Student: The target is 50S ribosomal protein L25 from a Gemmatimonadota bacterium, possibly just one domain: MTMEAKIDLETRTGSGKGGARRLRRTGRVPGVIYGGGGDNVLVSMQARETANLLRAVPVKETVFELSVDGGEVEHARIREVQVHPYRPELIHVDFLRVQPDAAGDD

The starting nanobody, numbered sequentially rather than by an antibody scheme, is: QVQLVESGGGLVQPGRSLRLSCAASGYTVSLLPNAWYRQAPGKQRELVASISVSGITKYADSVKGRFTISRDNGKNTVYLQMNSLKPEDTAVYYCNVHNSRYWGQGTQVTVSS

This is the structural model for those sequences.
């Protein structure tokens, strides 16, 4: 059974390491959406809210509904989560676009 | 850590209304699907209402038109508005992150003259 979950994302400009560090200081986590034949989209998400969500769901078995800038939902799996080695802090999240109709019985 | 705490149950007369609340912590209610289940004595727990992450609601046939599931993101709380209550609605009501292991402890609703 595929768990459903939603993440509210905002587009961002790429600013290298300094920009990502500054973003995290404001309570947000950088990420990227890629695959599915579309362009890569640089995004950010609320750090605490996302960390709580990822602890609450079986991440590898979850198809996430991504709402970018309040727009239409895209579906993705999380490909990689970079986490701080000593603190439960998200560093970066990679989303791989998928089709929402994975064969599920219910 | 996900925690769900139900409140608002009680003893009411038939035809009256109750609103159940499910205070959630450890996650944001708008980001996961939520559900209300109930269990009457001697019966299996049954789904009463659910709300998907996109806001789509579903109801058991026995409560359609009488019950409404909703959520308040500002209070991180899921509600079940129960109107036109009947004796057969008597049960312990449980809040659940839908299709998950996360359950509240339940709140008793008794509909009796």
């Amino acid at each position: 059974m595929t768990m459903e979950a939603k993440i509210d994302l905002e587009t961002r400009t790429g600013s290298g390491k300094g920009g990502a560090r500054r973003l995290r200081r404001t309570g947000r986590v950088p990420g990227v959406i890629y695959g599915g034949g579309g362009d890569n989209v640089l995004v950010s998400m609320q750090a605490r809210e996302t960390a709580n969500l990822l602890r609450a769901v079986p991440v590898k078995e979850t198809v996430f509904e991504l709402s970018v800038d309040g727009g239409e939902v895209e579906h993705a799996r999380i490909r990689e989560v970079q986490v701080h080695p000593y603190r439960p802090e998200l560093i970066h999240v990679d989303f791989l676009r998928v089709q929402p109709d994975a064969a599920g019985d219910d | 850590q996900v925690q769900l705490v139900e409140s608002g149950g009680g003893l009411v007369q038939p035809g009256r209304s109750l609103r159940l609340s499910c205070a959630a912590s450890g996650y944001t209610v708008s980001l996961l699907p939520n559900a209300w289940y109930r269990q009457a004595p001697g019966k299996q727990r049954e789904l009463v209402a659910s709300i998907s992450v996109s806001g789509i609601t579903k109801y058991a046939d026995s409560v359609k038109g009488r019950f409404t599931i909703s959520r308040d993101n500002g209070k991180n709380t899921v509600y079940l508005q129960m109107n036109s209550l009947k004796p057969e609605d008597t049960a312990v009501y449980y809040c659940n992150v839908h299709n998950s292991r996360y359950w509240g402890q339940g709140t008793q609703v008794t509909v009796s003259s």

How does it sit?

Tutor: Every structure and outcome here comes from prediction, with no binding measured. In CDR1, L31 pairs backbone to backbone with the target's strand residue K6 and packs against its helix residues E49 and L53. L32 lies against target A5, L53 and V57, T28 hydrogen-bonds to target E49, and P33 rests on target E4.

In CDR2, V53 makes a backbone hydrogen bond to target E4 and also contacts A5, K6 and E65. In CDR3, N99 touches target M1, while Y102 hydrogen-bonds to the backbone of target A56, which framework V2 also touches.

Student: What does V53T/H98A/N99R do?

Tutor: It is predicted to destabilize the complex severely. The mutations alter CDR2 and CDR3 together, and with no reliable pose, the responsibility can't be divided.

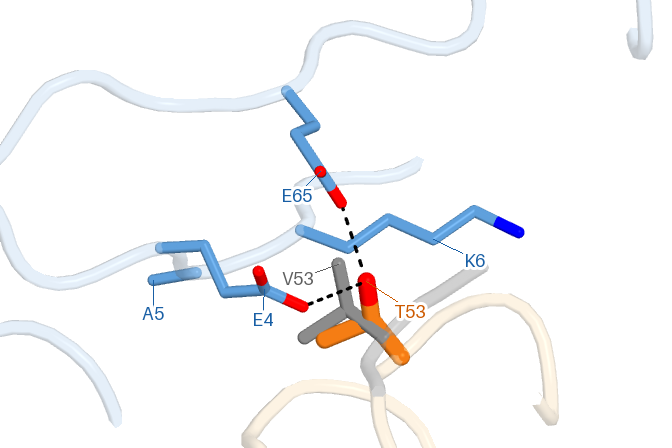
V53T near target E4, A5, K6 and E65, with the old side chain gray, the new one orange and target residues blue. Only one of the repeated predictions is pictured each time, with dashes for its possible hydrogen bonds; the text goes by what most predictions agree on, which may be fewer bonds.

Student: And T28P/L31S/R101Y?

Tutor: This variant is predicted to bind far more weakly, and its placement is uncertain. Proline lacks T28's hydroxyl for bonding to target E49, and serine offers little of L31's hydrophobic bulk, so either could matter. R101 has no steady contact to lose.

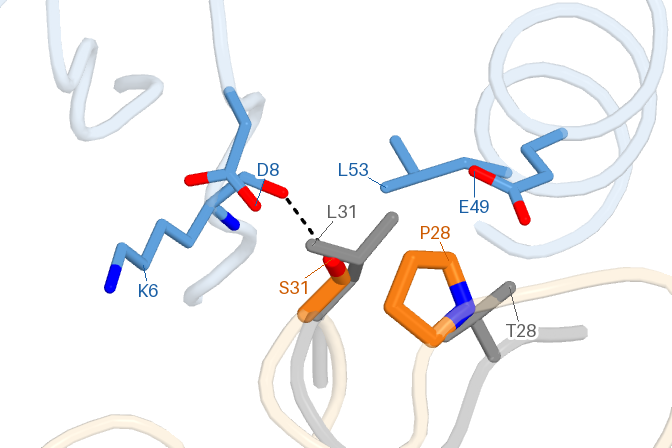
L31S and T28P with target K6, D8, E49 and L53.

Student: What about just V53T/H98A?

Tutor: Again, much weaker binding is predicted. This time there is a pose: T53 keeps the backbone bond and adds hydrogen bonds to target E4 and E65, though it packs less widely. A98, like the histidine, only grazes target M3. These contacts don't explain so large a loss.

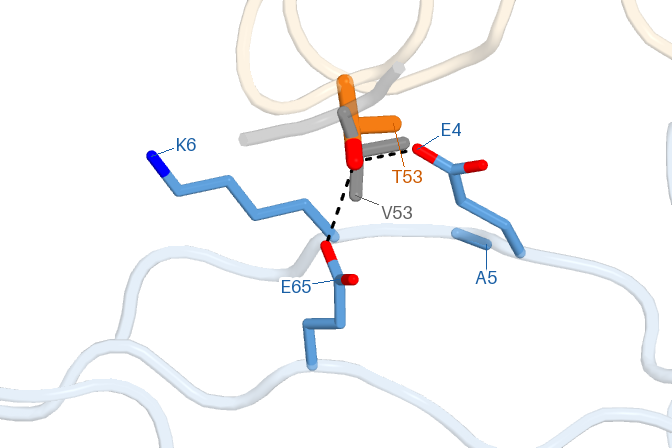
V53T beside target E4, A5, K6 and E65.

Student: How does V53Y/Y102F fare?

Tutor: The pair is predicted to destabilize the complex greatly, leaving no trustworthy pose. Tyrosine may be too bulky for valine's place against the target strands, and phenylalanine removes a hydroxyl that could bond to target A56.

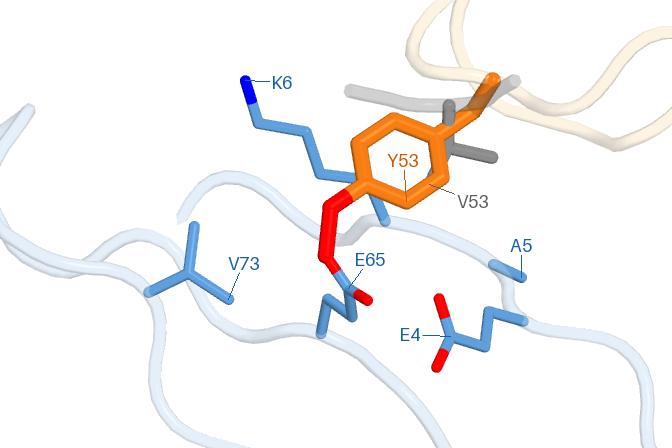
V53Y with target E4, A5, K6, E65 and V73.

Student: Suppose only CDR3 changes, with H98A/N99R?

Tutor: That is also predicted to bind much more weakly. The original residues sit by target M3 and M1, but the variant can't be placed reliably. H98A is common to several losses, though it never appears alone.

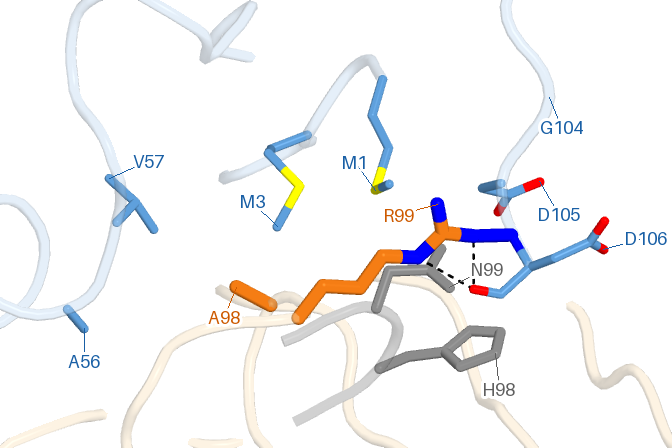
N99R and H98A with target M1, M3, A56, V57 and G104 to D106.

Student: What happens with L31Q/N34H/S100T?

Tutor: Predicted binding is essentially unchanged, so the starting design stays. Q31 keeps the backbone pairing with target K6 and adds another hydrogen bond there, but leaves L53. T100 packs against target M3, G26's backbone bonds to target N52, and H34 in CDR1 makes no steady contact. Meanwhile, T28 and L32 lose packing on target E49 and V57 respectively. Gains and losses may cancel.

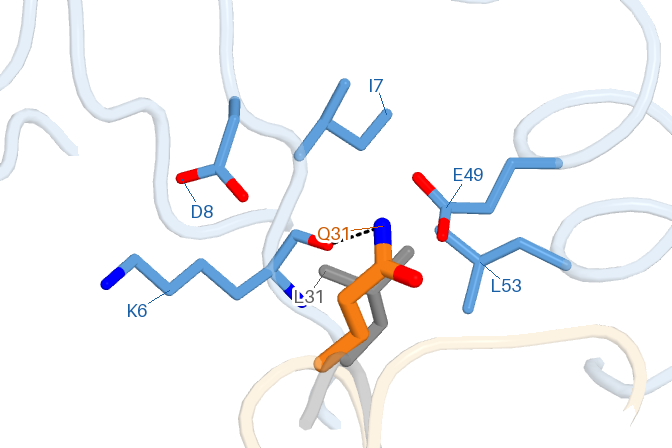
L31Q with target K6, I7, D8, E49 and L53.

Student: And G26N/P33T/V97P?

Tutor: Heavy destabilization is predicted, with no dependable pose. P33 normally rests on target E4, while G26 and V97 only brush the target. Each mutation adds or removes a glycine or proline, so altered loop shape is a plausible cause.

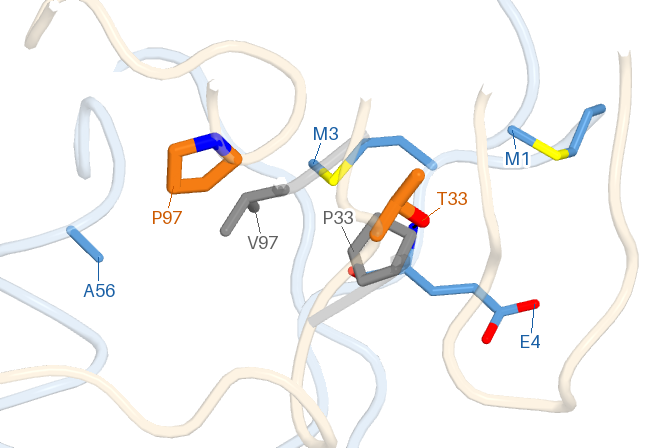
P33T and V97P with target M1, M3, E4 and A56.

Student: What about G26R/N99D/S100A?

Tutor: It is predicted to bind far more weakly. The pose is unresolved, so I can only infer: aspartate brings negative charge toward a target segment carrying E4, and arginine replaces a flexible CDR1 glycine.

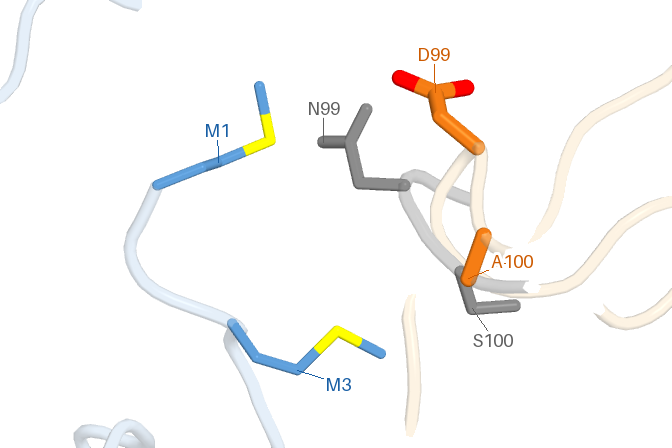
N99D and S100A, laid onto the earlier design's pose, with target M1 and M3.

Student: How does S52R/V53T/Y102W do?

Tutor: It is predicted to stabilize the complex and becomes the best design so far. In CDR2, S52 hardly reaches target E4, whereas R52 forms a salt bridge with it. T53 again hydrogen-bonds to target E4 and E65. W102 keeps the bond to target A56's backbone but loses the packing. A positive charge beside a hydroxyl should suit these two glutamates, although no mutation is isolated.

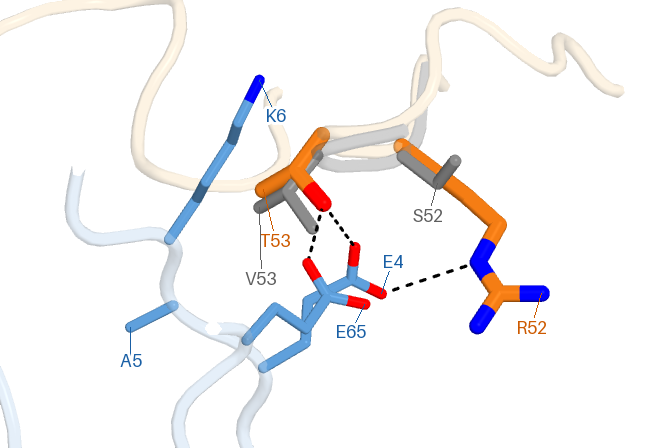
V53T and S52R with target E4, A5, K6 and E65.

Student: Building on that, what about N34H/N99R/W102Y?

Tutor: Tighter binding is predicted, making this the best design so far. The restored Y102 packs against target A56, though without the tryptophan's hydrogen bond, and L31 regains packing on target L53. R99 rests on target M1 as asparagine did, and H34 has no steady contact. N99R also appears in earlier losses, so its effect may depend on its neighbours.

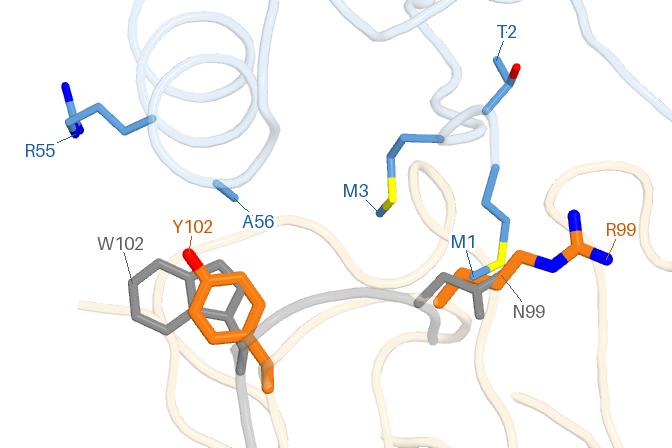
N99R and W102Y with target M1, T2, M3, R55 and A56.

Student: Then G26N/R52H/R99F?

Tutor: These are predicted to destabilize the complex sharply, and no convincing pose emerges. In the best design so far, R52 forms the salt bridge with target E4 and also contacts target D106. Histidine is shorter and mostly neutral, so it probably can't substitute. R99F removes another positive charge, and G26 changes too.

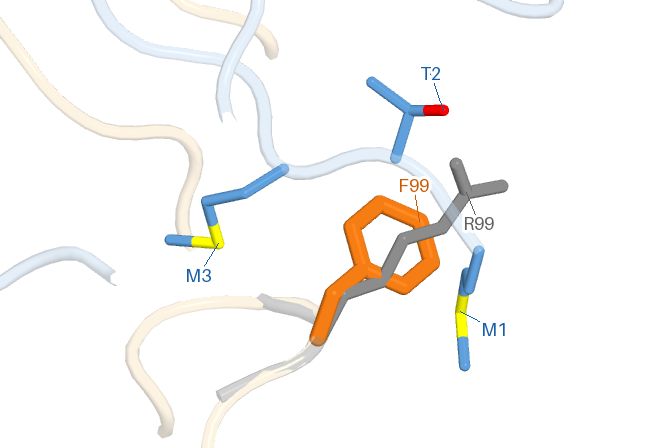
R99F, laid onto the earlier design's pose, with target M1, T2 and M3.

Student: What does Y27P/L31P/S100Y do?

Tutor: Predicted binding is far weaker, with the placement uncertain. Proline has no backbone NH, so at position 31 it could disrupt the pairing with target K6 that both leucine and glutamine maintain. Another proline at 27 may distort CDR1 further.

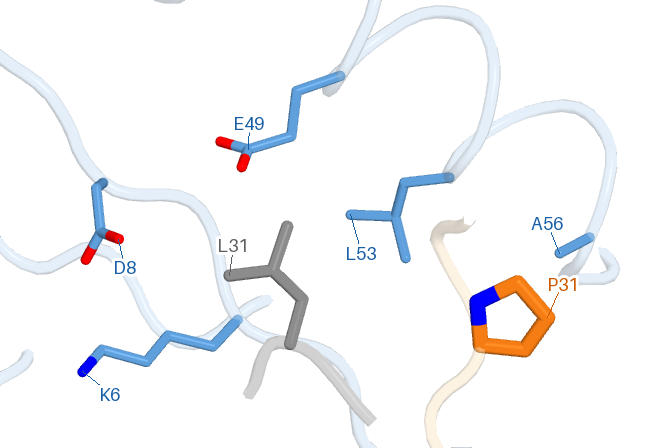
L31P, laid onto the earlier design's pose, with target K6, D8, E49, L53 and A56.

Student: And T28H/H98W?

Tutor: The variant is predicted to bind more weakly. H28 keeps threonine's hydrogen bond and packing with target E49, and W98 still only skims target M3. Both side chains grow without gaining anything, but the contacts leave the loss unexplained.

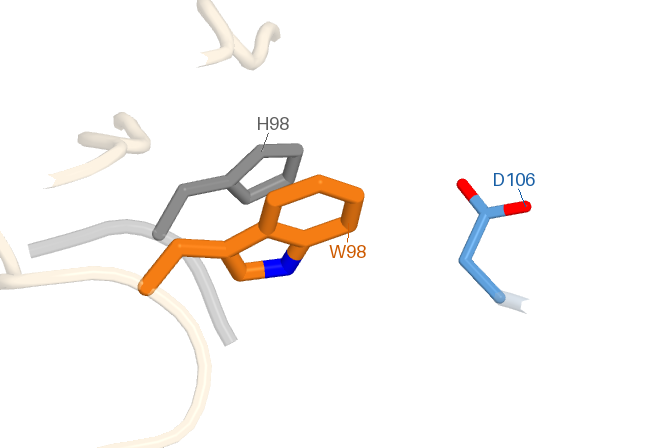
H98W with target D106.

Student: How about G26T/T53S/S100Y?

Tutor: This combination is predicted to destabilize the complex. S53 still bonds to target E65 and packs against K6, but loses threonine's contacts with target E4. Y100 gains packing on target M3, V57 and P58, while T26 stays peripheral. The loss at E4 may outweigh that gain, and threonine's methyl group perhaps helps position the residue.

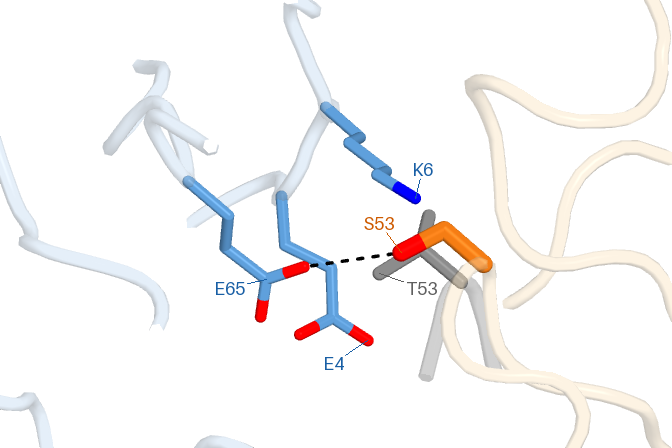
T53S with target E4, K6 and E65.

Student: What happens with Y27T/S30W/L31W?

Tutor: Much weaker binding is predicted, without a credible pose. Y27 and S30 touch the target only lightly, but L31 fits between its strand and helix. Adjacent tryptophans may overcrowd that space.

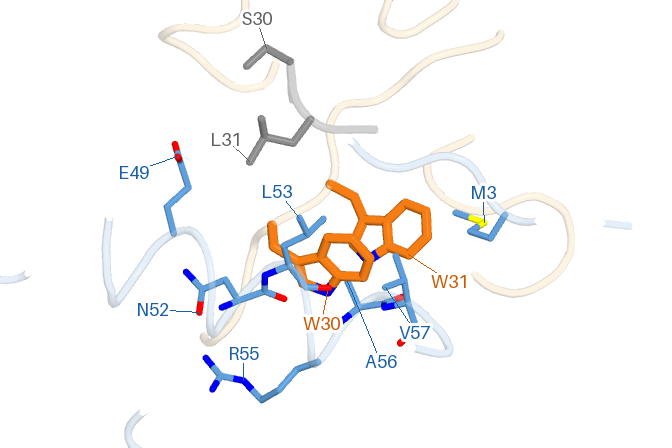
L31W and S30W, laid onto the earlier design's pose, with target M3, E49, N52, L53 and R55 to V57.

Student: And T28N/P33Q/S100D?

Tutor: They are predicted to destabilize the complex badly, and the binder's position is unclear. The mutations could disturb T28's bond to target E49, loosen CDR1 where P33 meets target E4, or add unwelcome negative charge. I can't separate those possibilities.

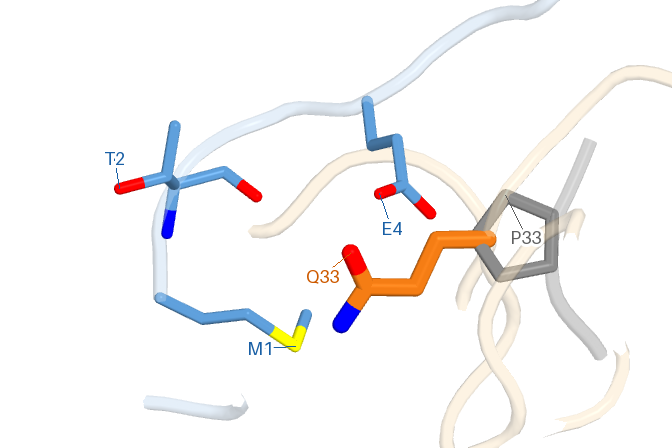
P33Q with target M1, T2 and E4.

Student: What about H98A/S100G?

Tutor: This is predicted to bind more tightly and is now the best design so far. A98 packs against target M3, which histidine only grazed, while G100 makes no steady contact. The neighbours shift too: R99 leaves target M1 for a salt bridge with E4, and R101 packs against target P58. Smaller residues may let CDR3 settle differently. Since H98A accompanies large losses in the starting background, any benefit seems to depend on context.

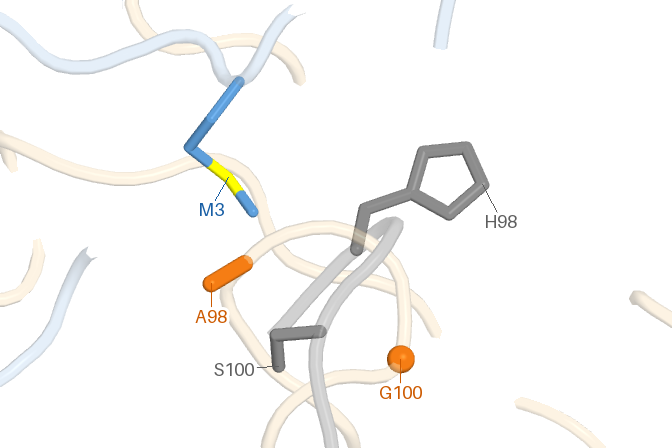
H98A and S100G with target M3.

Student: And T28D/I51G?

Tutor: A large destabilization is predicted. D28 puts a negative charge close to target E49, replacing threonine's hydrogen bond with likely repulsion. Neither residue at 51 makes steady target contact, but glycine could weaken the nanobody's own packing beneath CDR2.

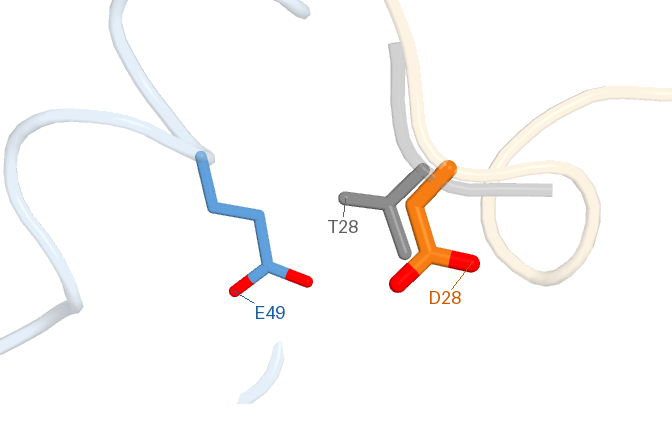
T28D beside target E49.

Student: Which design comes out best overall?

Tutor: The one carrying N34H/S52R/V53T/H98A/N99R/S100G, with tyrosine back at 102. It is predicted to bind far more tightly than the start, with a confidently modelled interface: QVQLVESGGGLVQPGRSLRLSCAASGYTVSLLPHAWYRQAPGKQRELVASIRTSGITKYADSVKGRFTISRDNGKNTVYLQMNSLKPEDTAVYYCNVARGRYWGQGTQVTVSS

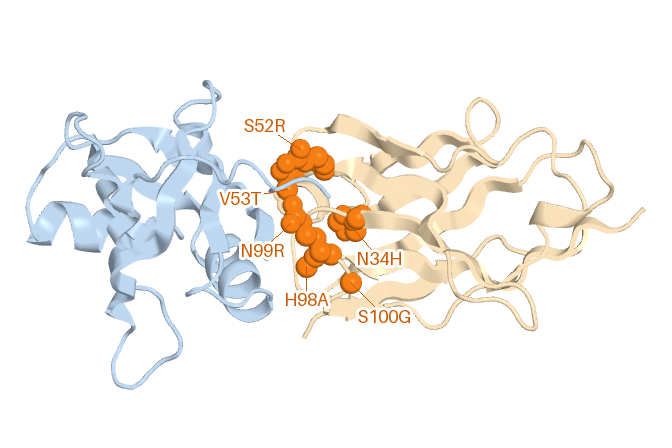
The final complex, with the target pale blue, the binder pale orange and side chains that differ from the start as orange spheres.

Student: So what does this target want from a binder?

Tutor: The predictions favor positive charges and hydrogen-bond donors around its glutamates. Binder R52 and R99 both form salt bridges with target E4, T53 bonds to target E4 and E65, and T28 bonds to target E49.

They also favor a CDR1 that pairs its backbone with target K6 at position 31, with L31 and L32 covering the hydrophobic patch around target L53, and P33 resting on target E4. Glutamine at 31 appears tolerable. In CDR3, small residues at 98 and 100 suit the design that already has both arginines, with A98 against target M3. R101 and Y102 bond to target A56's backbone, and R101 also packs against target P58.

The predictions argue against acidic side chains near target E49 or E4, proline or tryptophan at binder position 31, a large ring at 53, and giving up R52. Because mutations come in groups, these are inferences, and a mutation seen in a loss may still suit a different background.